# A minibinder against MutT: design review

A proline at the start of a helix marked the centre of this site on the bacterial protein MutT, with a largely nonpolar loop on one side and an isoleucine-bearing strand on the other.

Target sequence: MVKKWPRVGVGVIVEREGKVLLGQRKGSHGEGTWALPGGHLEFGETVEECAKRELFEETGLIALSFSSGKWTSDIIGPEKHYITIFVTILDFEGVAQLREPHKCEGWDWFPWGALPAPLFPPFQSFILLMGREN

Starting binder, 93 residues: QRLPYRNLTPAEVTYHFSMAVMAANDNKGDFSDETLKKLDADTKEYAAAVKKLTAARAAGDEEGQKAAVKELIKILERYEKHSGFNYYYYHNQ

Folding the sequences together gives this model.
């Protein structure tokens, strides 16, 4: 029997004028839910390197500085248990572009008080965690 | 099994709905066109109810917030009935 291990993911929080960057997922996994830019932490990468790489690959934004901290654990599929580390981009350059149109419907900015629905579960867990601290 | 949705907080209801959507999507190939149409309609209705909750919260309308949460729970239950899947699909409950 093959043992199953959690995966590590990175969710990238990009903020501008009290809004957060979200995209609507496209494809089989989480299709129709709204999520942060992000993806798998790869072997040998730091969390910040993963955040910078995924943000650029998906949006073309260039992260310049970072703050990381909170994490969630979510079982979101029969073989998909993720520890997601959330990285806040403190400073960045560029304008968000849809670089992976087969995975995402587009990027938009949403007020933290008026997020779209439904949210991708790791990001929904993050919102619950933040509410508990507030 | 006794796992009711009564007394869920807004954050709990929204997480349950997100998980129900994930479970339905993982089993999407098994659905008839009629079921897919019902699930799509439920999701749109859910998004509209979240907007009502957001507006009630911004207005300080406590009764409106309670009404919106009850609406969200009803839509969640209907989505789960239509799809056959729920929050607990991925957990060994």
């Amino acid at each position: 029997m093959v043992k199953k291990w959690p995966r590590v993911g990175v969710g990238v929080i990009v903020e501008r004028e009290g809004k957060v960057l979200l995209g609507q997922r496209k494809g089989s996994h989480g299709e129709g839910t709204w999520a942060l830019p992000g993806g798998h932490l790869e072997f040998g990468e730091t969390v910040e390197e993963c955040a910078k790489r995924e943000l650029f690959e998906e949006t073309g934004l260039i992260a310049l500085s970072f703050s990381s901290g909170k994490w969630t654990s979510d079982i979101i599929g029969p073989e998909k248990h993720y520890i997601t580390i959330f990285v806040t981009i403190l400073d960045f350059e560029g304008v968000a572009q849809l670089r992976e149109p087969h995975k995402c419907e587009g990027w938009d900015w949403f007020p933290w008080g008026a997020l779209p629905a439904p949210l991708f579960p790791p990001f929904q867990s993050f919102i619950l965690l933040m509410g508990r601290e507030n | 099994q006794r796992l009711p949705y009564r007394n869920l907080t807004p954050a709990e209801v929204t997480y349950h709905f997100s998980m129900a959507v994930m479970a339905a999507n993982d089993n999407k190939g098994d659905f008839s066109d009629e079921t897919l149409k019902k699930l799509d309609a439920d999701t749109k209705e859910y998004a509209a109810a979240v907007k009502k909750l957001t507006a009630a919260r911004a207005a300080g309308d406590e009764e409106g917030q309670k009404a919106a949460v009850k609406e969200l729970i009803k839509i969640l239950e209907r989505y789960e009935k239509h799809s056959g899947f729920n929050y607990y699909y991925y957990h060994n409950q």

All structures and outcomes described here were computed from predicted models of the interface, and none was measured.

At the start, Y15, S18, M19 and M22 of the binder's first helix surrounded that proline, target P121, while binder N25 and K28 reached target E31. The binder's second helix lay along target A114, A117 and P118, and its loop residue Y90 covered target I75 to P78. Each step made substitutions in the best design so far.

## Step 1

With M to W at position 22, the binder's predicted engagement with the target faded sharply. This first-helix methionine had nestled among target H29, G30, I76, F120 and P121. Tryptophan kept those neighbours and added K80, Y82 and P122, so lost contact was not the explanation. A flexible side chain probably suited the pocket better than a broad, rigid ring. Methionine stayed.

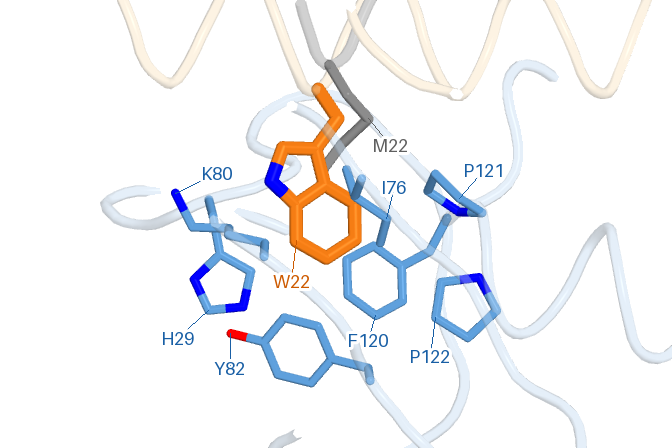
M to W at position 22, with the old side chain gray, the new one orange, and target H29, I76, K80, Y82, F120, P121 and P122 blue. The close-ups each come from a single predicted structure, whose polar contacts are dashed; the text goes by what most predictions agree on, which may be fewer bonds.

## Step 2

When L to W at position 53 went into the binder, predicted affinity rose. The second-helix leucine had made no lasting contact, whereas tryptophan reached the target's last residues, E133 and N134. On the first helix, the backbone of binder A11 gained hydrogen bonds to target Q124 and the E133 backbone, and binder T14 settled against Q124. The larger ring may have helped hold the target's tail against the binder. This became the best design so far.

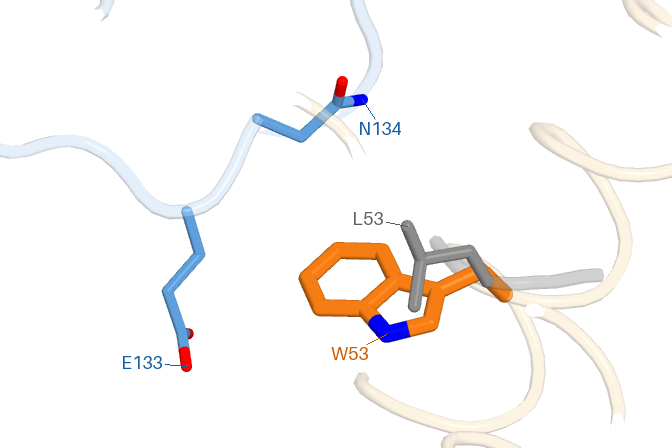
L to W at position 53, beside target E133 and N134.

## Step 3

Compared with the best design so far, the binder carrying P to Y at position 10 and A to S at position 47 showed a loss of predicted affinity. Binder P10, on the first helix, had grazed the target's tail, but tyrosine found no stable partner. Binder S47 hydrogen-bonded to the backbone of target A117, yet the A11 hydrogen bonds and T14 contact gained in step 2 disappeared. Neither substitution could be blamed alone, and both were dropped.

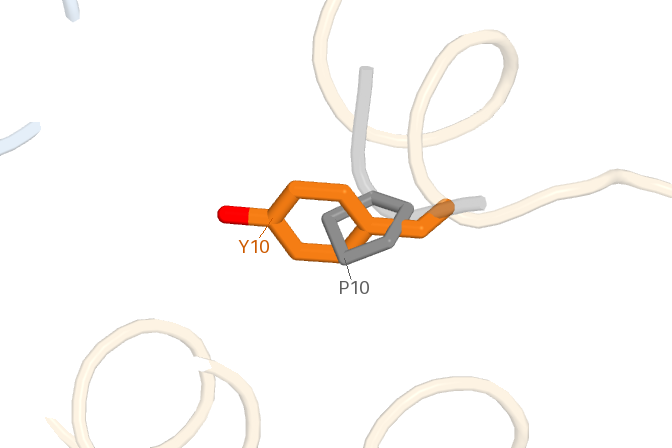
P to Y at position 10, with the old binder laid onto the new pose and no target residue near enough to draw.

## Step 4

The variant with P to A at position 10 and N to T at position 25 gave a predicted affinity loss. Binder N25 had hydrogen-bonded to the backbone of target E31. Threonine bonded to the G30 backbone instead and rested against E31. Alanine lost the proline's light touch on the target's tail, and the binder's A11 hydrogen bonds went too. New packing, including binder V21 against target T33, apparently did not compensate, and neither substitution was kept.

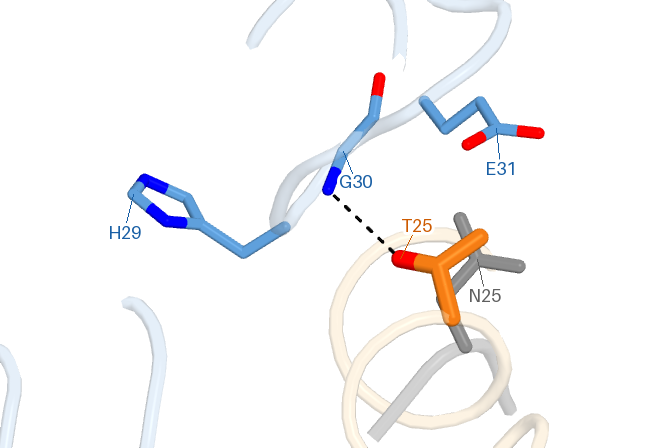
N to T at position 25, with target H29, G30 and E31.

## Step 5

Together, P to E at position 10, A to V at position 11 and V to I at position 50 greatly weakened predicted affinity. Binder I50 met target A117 as valine had, and binder E10 held no contact. Binder V11 still touched target L128 but lacked alanine's backbone hydrogen bonds, while binder W53 parted from target E133 and N134. Release of the tail may have contributed, though no substitution was isolated. All were discarded.

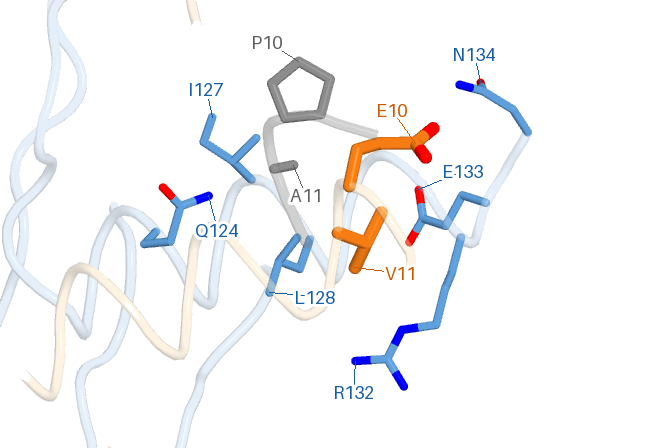
A to V at position 11 and P to E at position 10, with target Q124, I127, L128 and R132 to N134.

## Step 6

For binding the target, A to L at position 11 was predicted to make the binder far inferior to the best design so far. Leucine kept contact with target L128 but lost N134 and the hydrogen bonds to Q124 and E133. Binder W53 also lost N134, although binder T14 gained a hydrogen bond to Q124. In this design, alanine's small size may have let the target's tail approach the helix backbone. The variant was set aside.

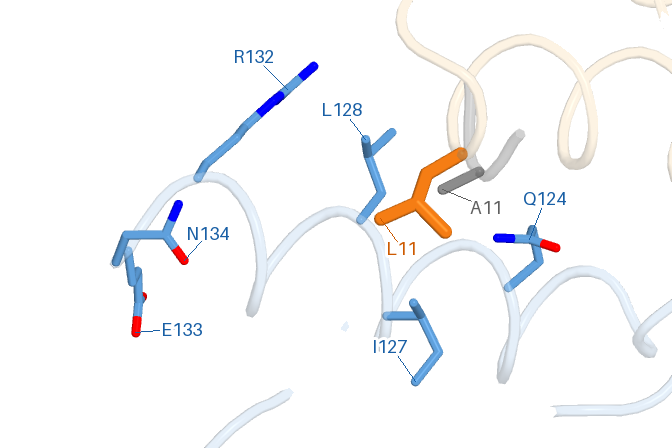
A to L at position 11, with target Q124, I127, L128 and R132 to N134.

## Step 7

With A to R at position 11 and R to K at position 57, modelled engagement with the target faded. Binder R11 lay against target L128 and G131, without alanine's backbone hydrogen bonds. On the second helix, binder R57 had formed a salt bridge with target E133, which lysine did not maintain despite its like charge. Either loss could have mattered, and the pair was dropped.

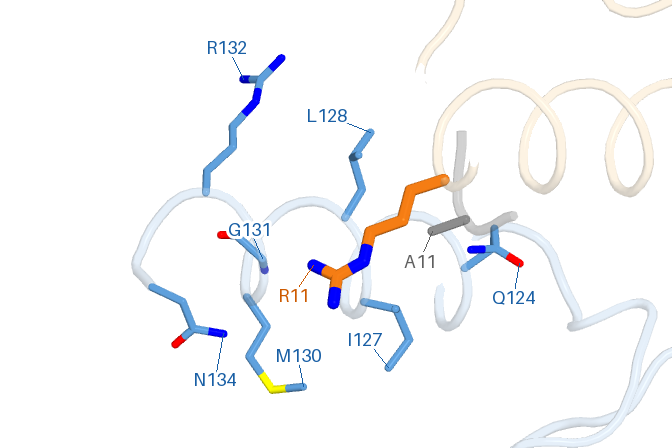
A to R at position 11, with target Q124, I127, L128, M130 to R132 and N134.

## Step 8

When N to T at position 25 went in alone, predicted affinity fell steeply. Threonine touched target E31 but made no hydrogen bond to that loop, perhaps because its hydroxyl had less reach than asparagine's amide. Farther away, the binder lost its A11 hydrogen bonds and R57 salt bridge. The milder loss in step 4, where threonine had found the backbone of target G30, also suggested that a bond to this loop was useful. Asparagine remained.

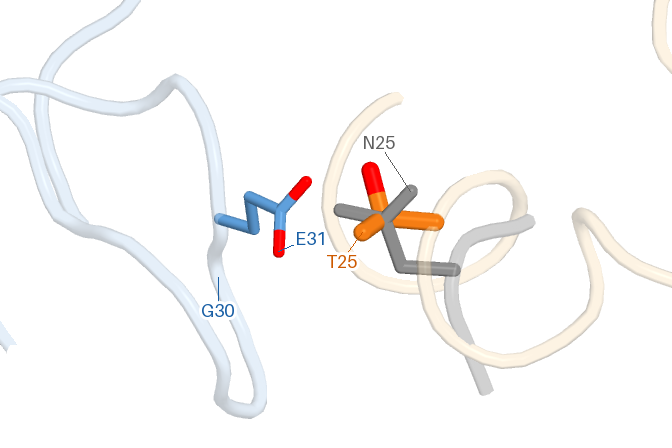
N to T at position 25, with target G30 and E31.

## Step 9

Against the best design so far, the binder carrying only P to A at position 10 showed lower predicted affinity. The proline's glancing contact with target E133 and N134 vanished, along with the hydrogen bonds of binder A11 and the packing of binder T14 against target Q124. Since proline itself touched so little, its value may have lain in shaping the start of the helix. It was retained.

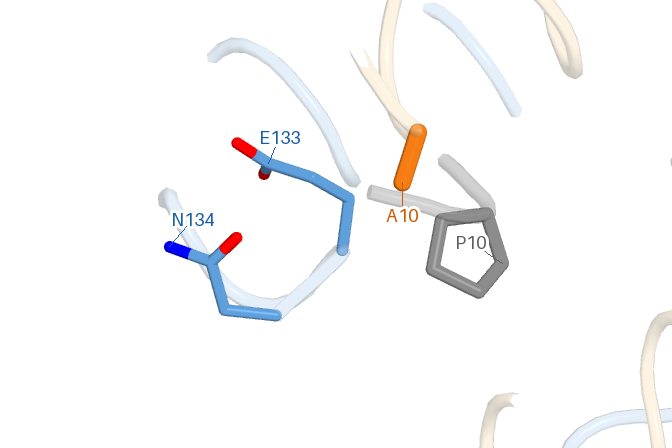
P to A at position 10, with target E133 and N134.

## Step 10

The variant with M to V at position 19 led to a predicted affinity loss. Methionine had spanned target I76 and P121, while the shorter, branched valine reached only P121. The binder's A11 hydrogen bonds were also lost. Bridging the target's strand and helix seemed to call for a longer nonpolar side chain, and methionine was kept.

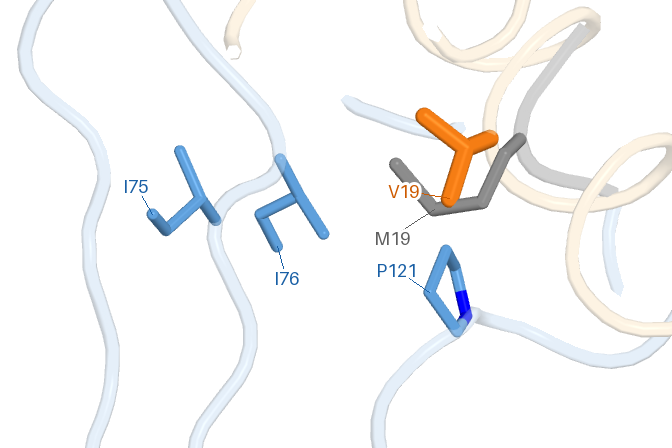
M to V at position 19, with target I75, I76 and P121.

## Step 11

Together, T to Q at position 14 and T to Q at position 54 improved predicted affinity. Binder Q54 preserved threonine's contact with target A114, and its longer side chain added a hydrogen bond to the L115 backbone. Binder R57 bonded to the backbone of target G113, whereas binder Q14 only brushed Q124, where threonine had packed.

The new loop bonds offered a plausible explanation, but neither substitution was tested alone. The gain came despite losing the binder's A11 hydrogen bonds and the contact of W53 with target E133, so those were not indispensable. Both glutamines were carried forward.

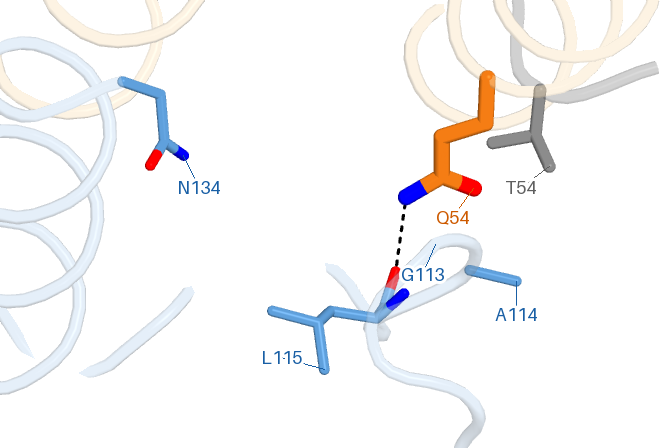
T to Q at position 54, with target G113, A114, L115 and N134.

## Step 12

In terms of predicted binding, A to S at position 11, E to D at position 12 and S to M at position 18 left the binder far behind the best design so far. The complex could not be modelled reliably, so the new contacts were unknown. Binder A11 and E12 had both leaned on target L128, and binder S18 had hydrogen-bonded to the L119 backbone beside P121. Methionine lacked that hydroxyl and needed more room, which was one possible cause. None was kept.

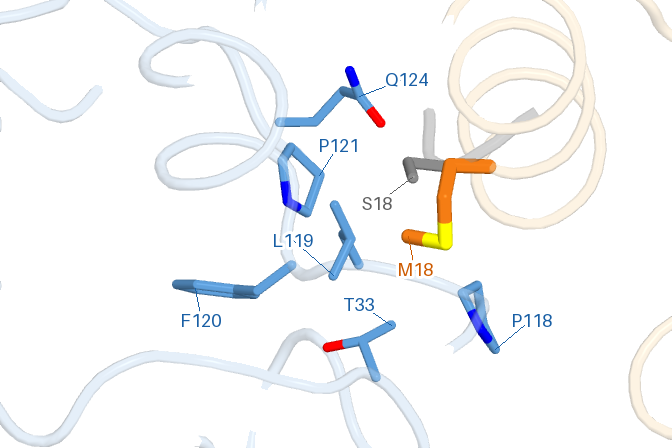
S to M at position 18, with target T33, P118 to P121 and Q124.

## Step 13

With A to Y at position 11, Y to S at position 15 and Q to R at position 54, predicted engagement faded markedly. Binder Y15 had hydrogen-bonded to target D74 and covered P121, Q124 and S125, whereas serine merely skimmed Q124 and L128. Binder R54 touched target L115 without glutamine's hydrogen bond. Binder Y11 reached target I127 and L128, but the losses at positions 15 and 54 probably outweighed that. All three were dropped.

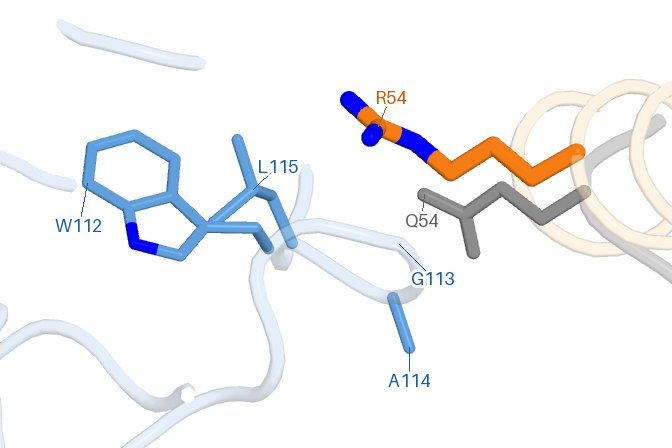
Q to R at position 54, with target W112, G113, A114 and L115.

## Step 14

When Q to E at position 14, F to W at position 17 and Q to Y at position 54 went in, predicted affinity dropped a long way. No dependable placement on the target emerged, leaving the cause open. Binder F17 had rested on target P118, and binder Q54 had bonded to the L115 backbone, so larger rings may have fitted that loop poorly. The best design so far was unchanged.

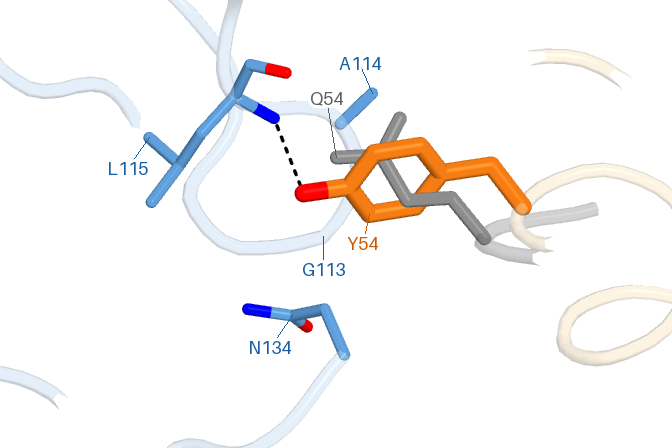
Q to Y at position 54, with target G113, A114, L115 and N134.

## Step 15

Compared with the best design so far, the binder carrying Q to N at position 14, F to S at position 17 and D to Y at position 26 showed a large loss of predicted affinity. Its position on the target was too uncertain to assign contacts. Serine removed the ring that had covered target P118, and tyrosine added bulk where binder D26 had just reached target I76 to P78. Either might have hurt, and the whole set was discarded.

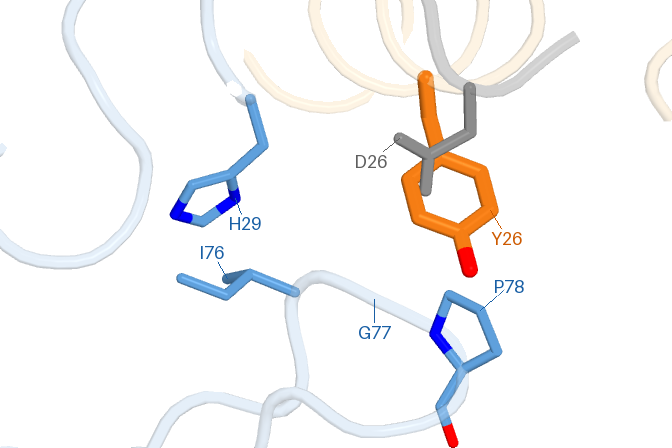
D to Y at position 26, with the variant laid onto the earlier design's pose, beside target H29, I76, G77 and P78.

## Step 16

The variant with Q to Y at position 14 and A to I at position 47 gave a large predicted affinity loss. Tyrosine sat more fully against target Q124 than glutamine had, while isoleucine, like alanine, only grazed target A117. However, binder F17 and T43 both came away from target P118. Added bulk at either position may have shifted the helices off that loop. Neither substitution was retained.

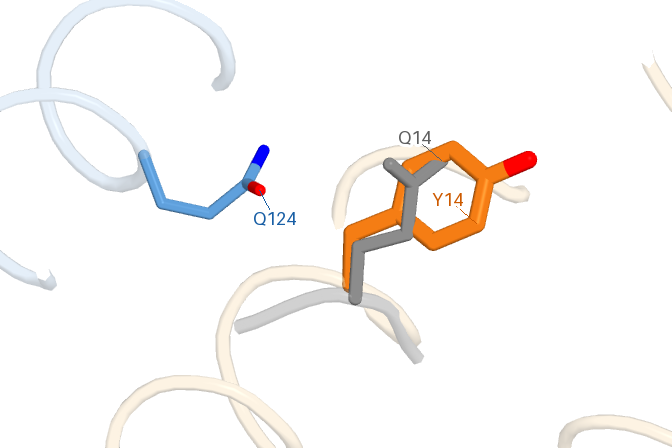
Q to Y at position 14, with target Q124.

## Step 17

Together, A to L at position 11, H to E at position 16 and F to Y at position 85 improved predicted affinity. Leucine extended alanine's contact with target L128 to include I127, a good chemical match for an aliphatic side chain. Binder Y46 gained target P118, while binder R57 lost its bond to G113. Positions 16, on the first helix, and 85, in a loop, had no lasting target contact before or after, though they may have acted indirectly.

Leucine alone had fared much worse in step 6. One possible difference was that the A11 hydrogen bonds it had cost then were already gone here. The credit could not be divided, and all three substitutions were kept.

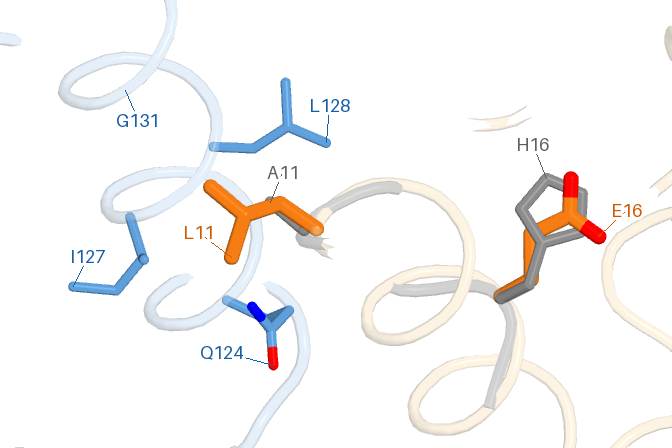
A to L at position 11 and H to E at position 16, with target Q124, I127, L128 and G131.

## The final design

The design from step 17 was the best overall and was predicted to bind far better than the start. It carried L11, Q14, E16, W53, Q54 and Y85, and its interface was modelled with confidence.

Final sequence: QRLPYRNLTPLEVQYEFSMAVMAANDNKGDFSDETLKKLDADTKEYAAAVKKWQAARAAGDEEGQKAAVKELIKILERYEKHSGYNYYYYHNQ

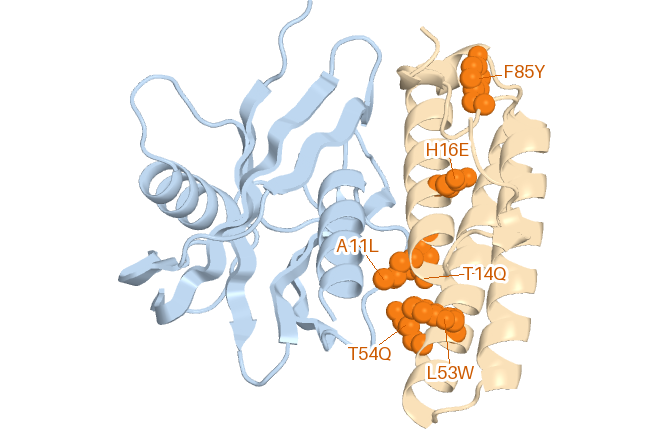
The whole final complex, with the target pale blue, the binder pale orange and the side chains that differ from the start as orange spheres.

## What this target wanted from a binder

The predictions favored a helix fitted closely around target P121. On the binder, that meant tyrosine at 15 to reach target D74, a small hydroxyl at 18 for the L119 backbone, and long, flexible nonpolar side chains at 19 and 22 to span I76 and P121. Binder N25 and K28 supplied a hydrogen bond and a salt bridge to target E31. Single substitutions supported the choices at 19, 22 and 25, while the others rested on contacts or combined changes.

Along the target's A114 to P118 loop, the models favored phenylalanine at binder position 17, packing from T43, Y46, a small A47 and V50, and glutamine at 54 for the L115 backbone. At the edges, binder L11 met target I127 and L128, binder E12 paired with target R132, and binder Y90 and H91 covered target I75 to P78. Tryptophan at 53 helped when introduced, although its tail contacts did not persist in the final model.

The predictions argued against tryptophan at 22, short branched residues at 19 or 25, replacing the proline at 10, and combinations that removed the rings at 15 or 17 or uncovered target P118. Leucine at 11 was favored only in the company of other substitutions, so the best side chain there depended on the rest of the binder.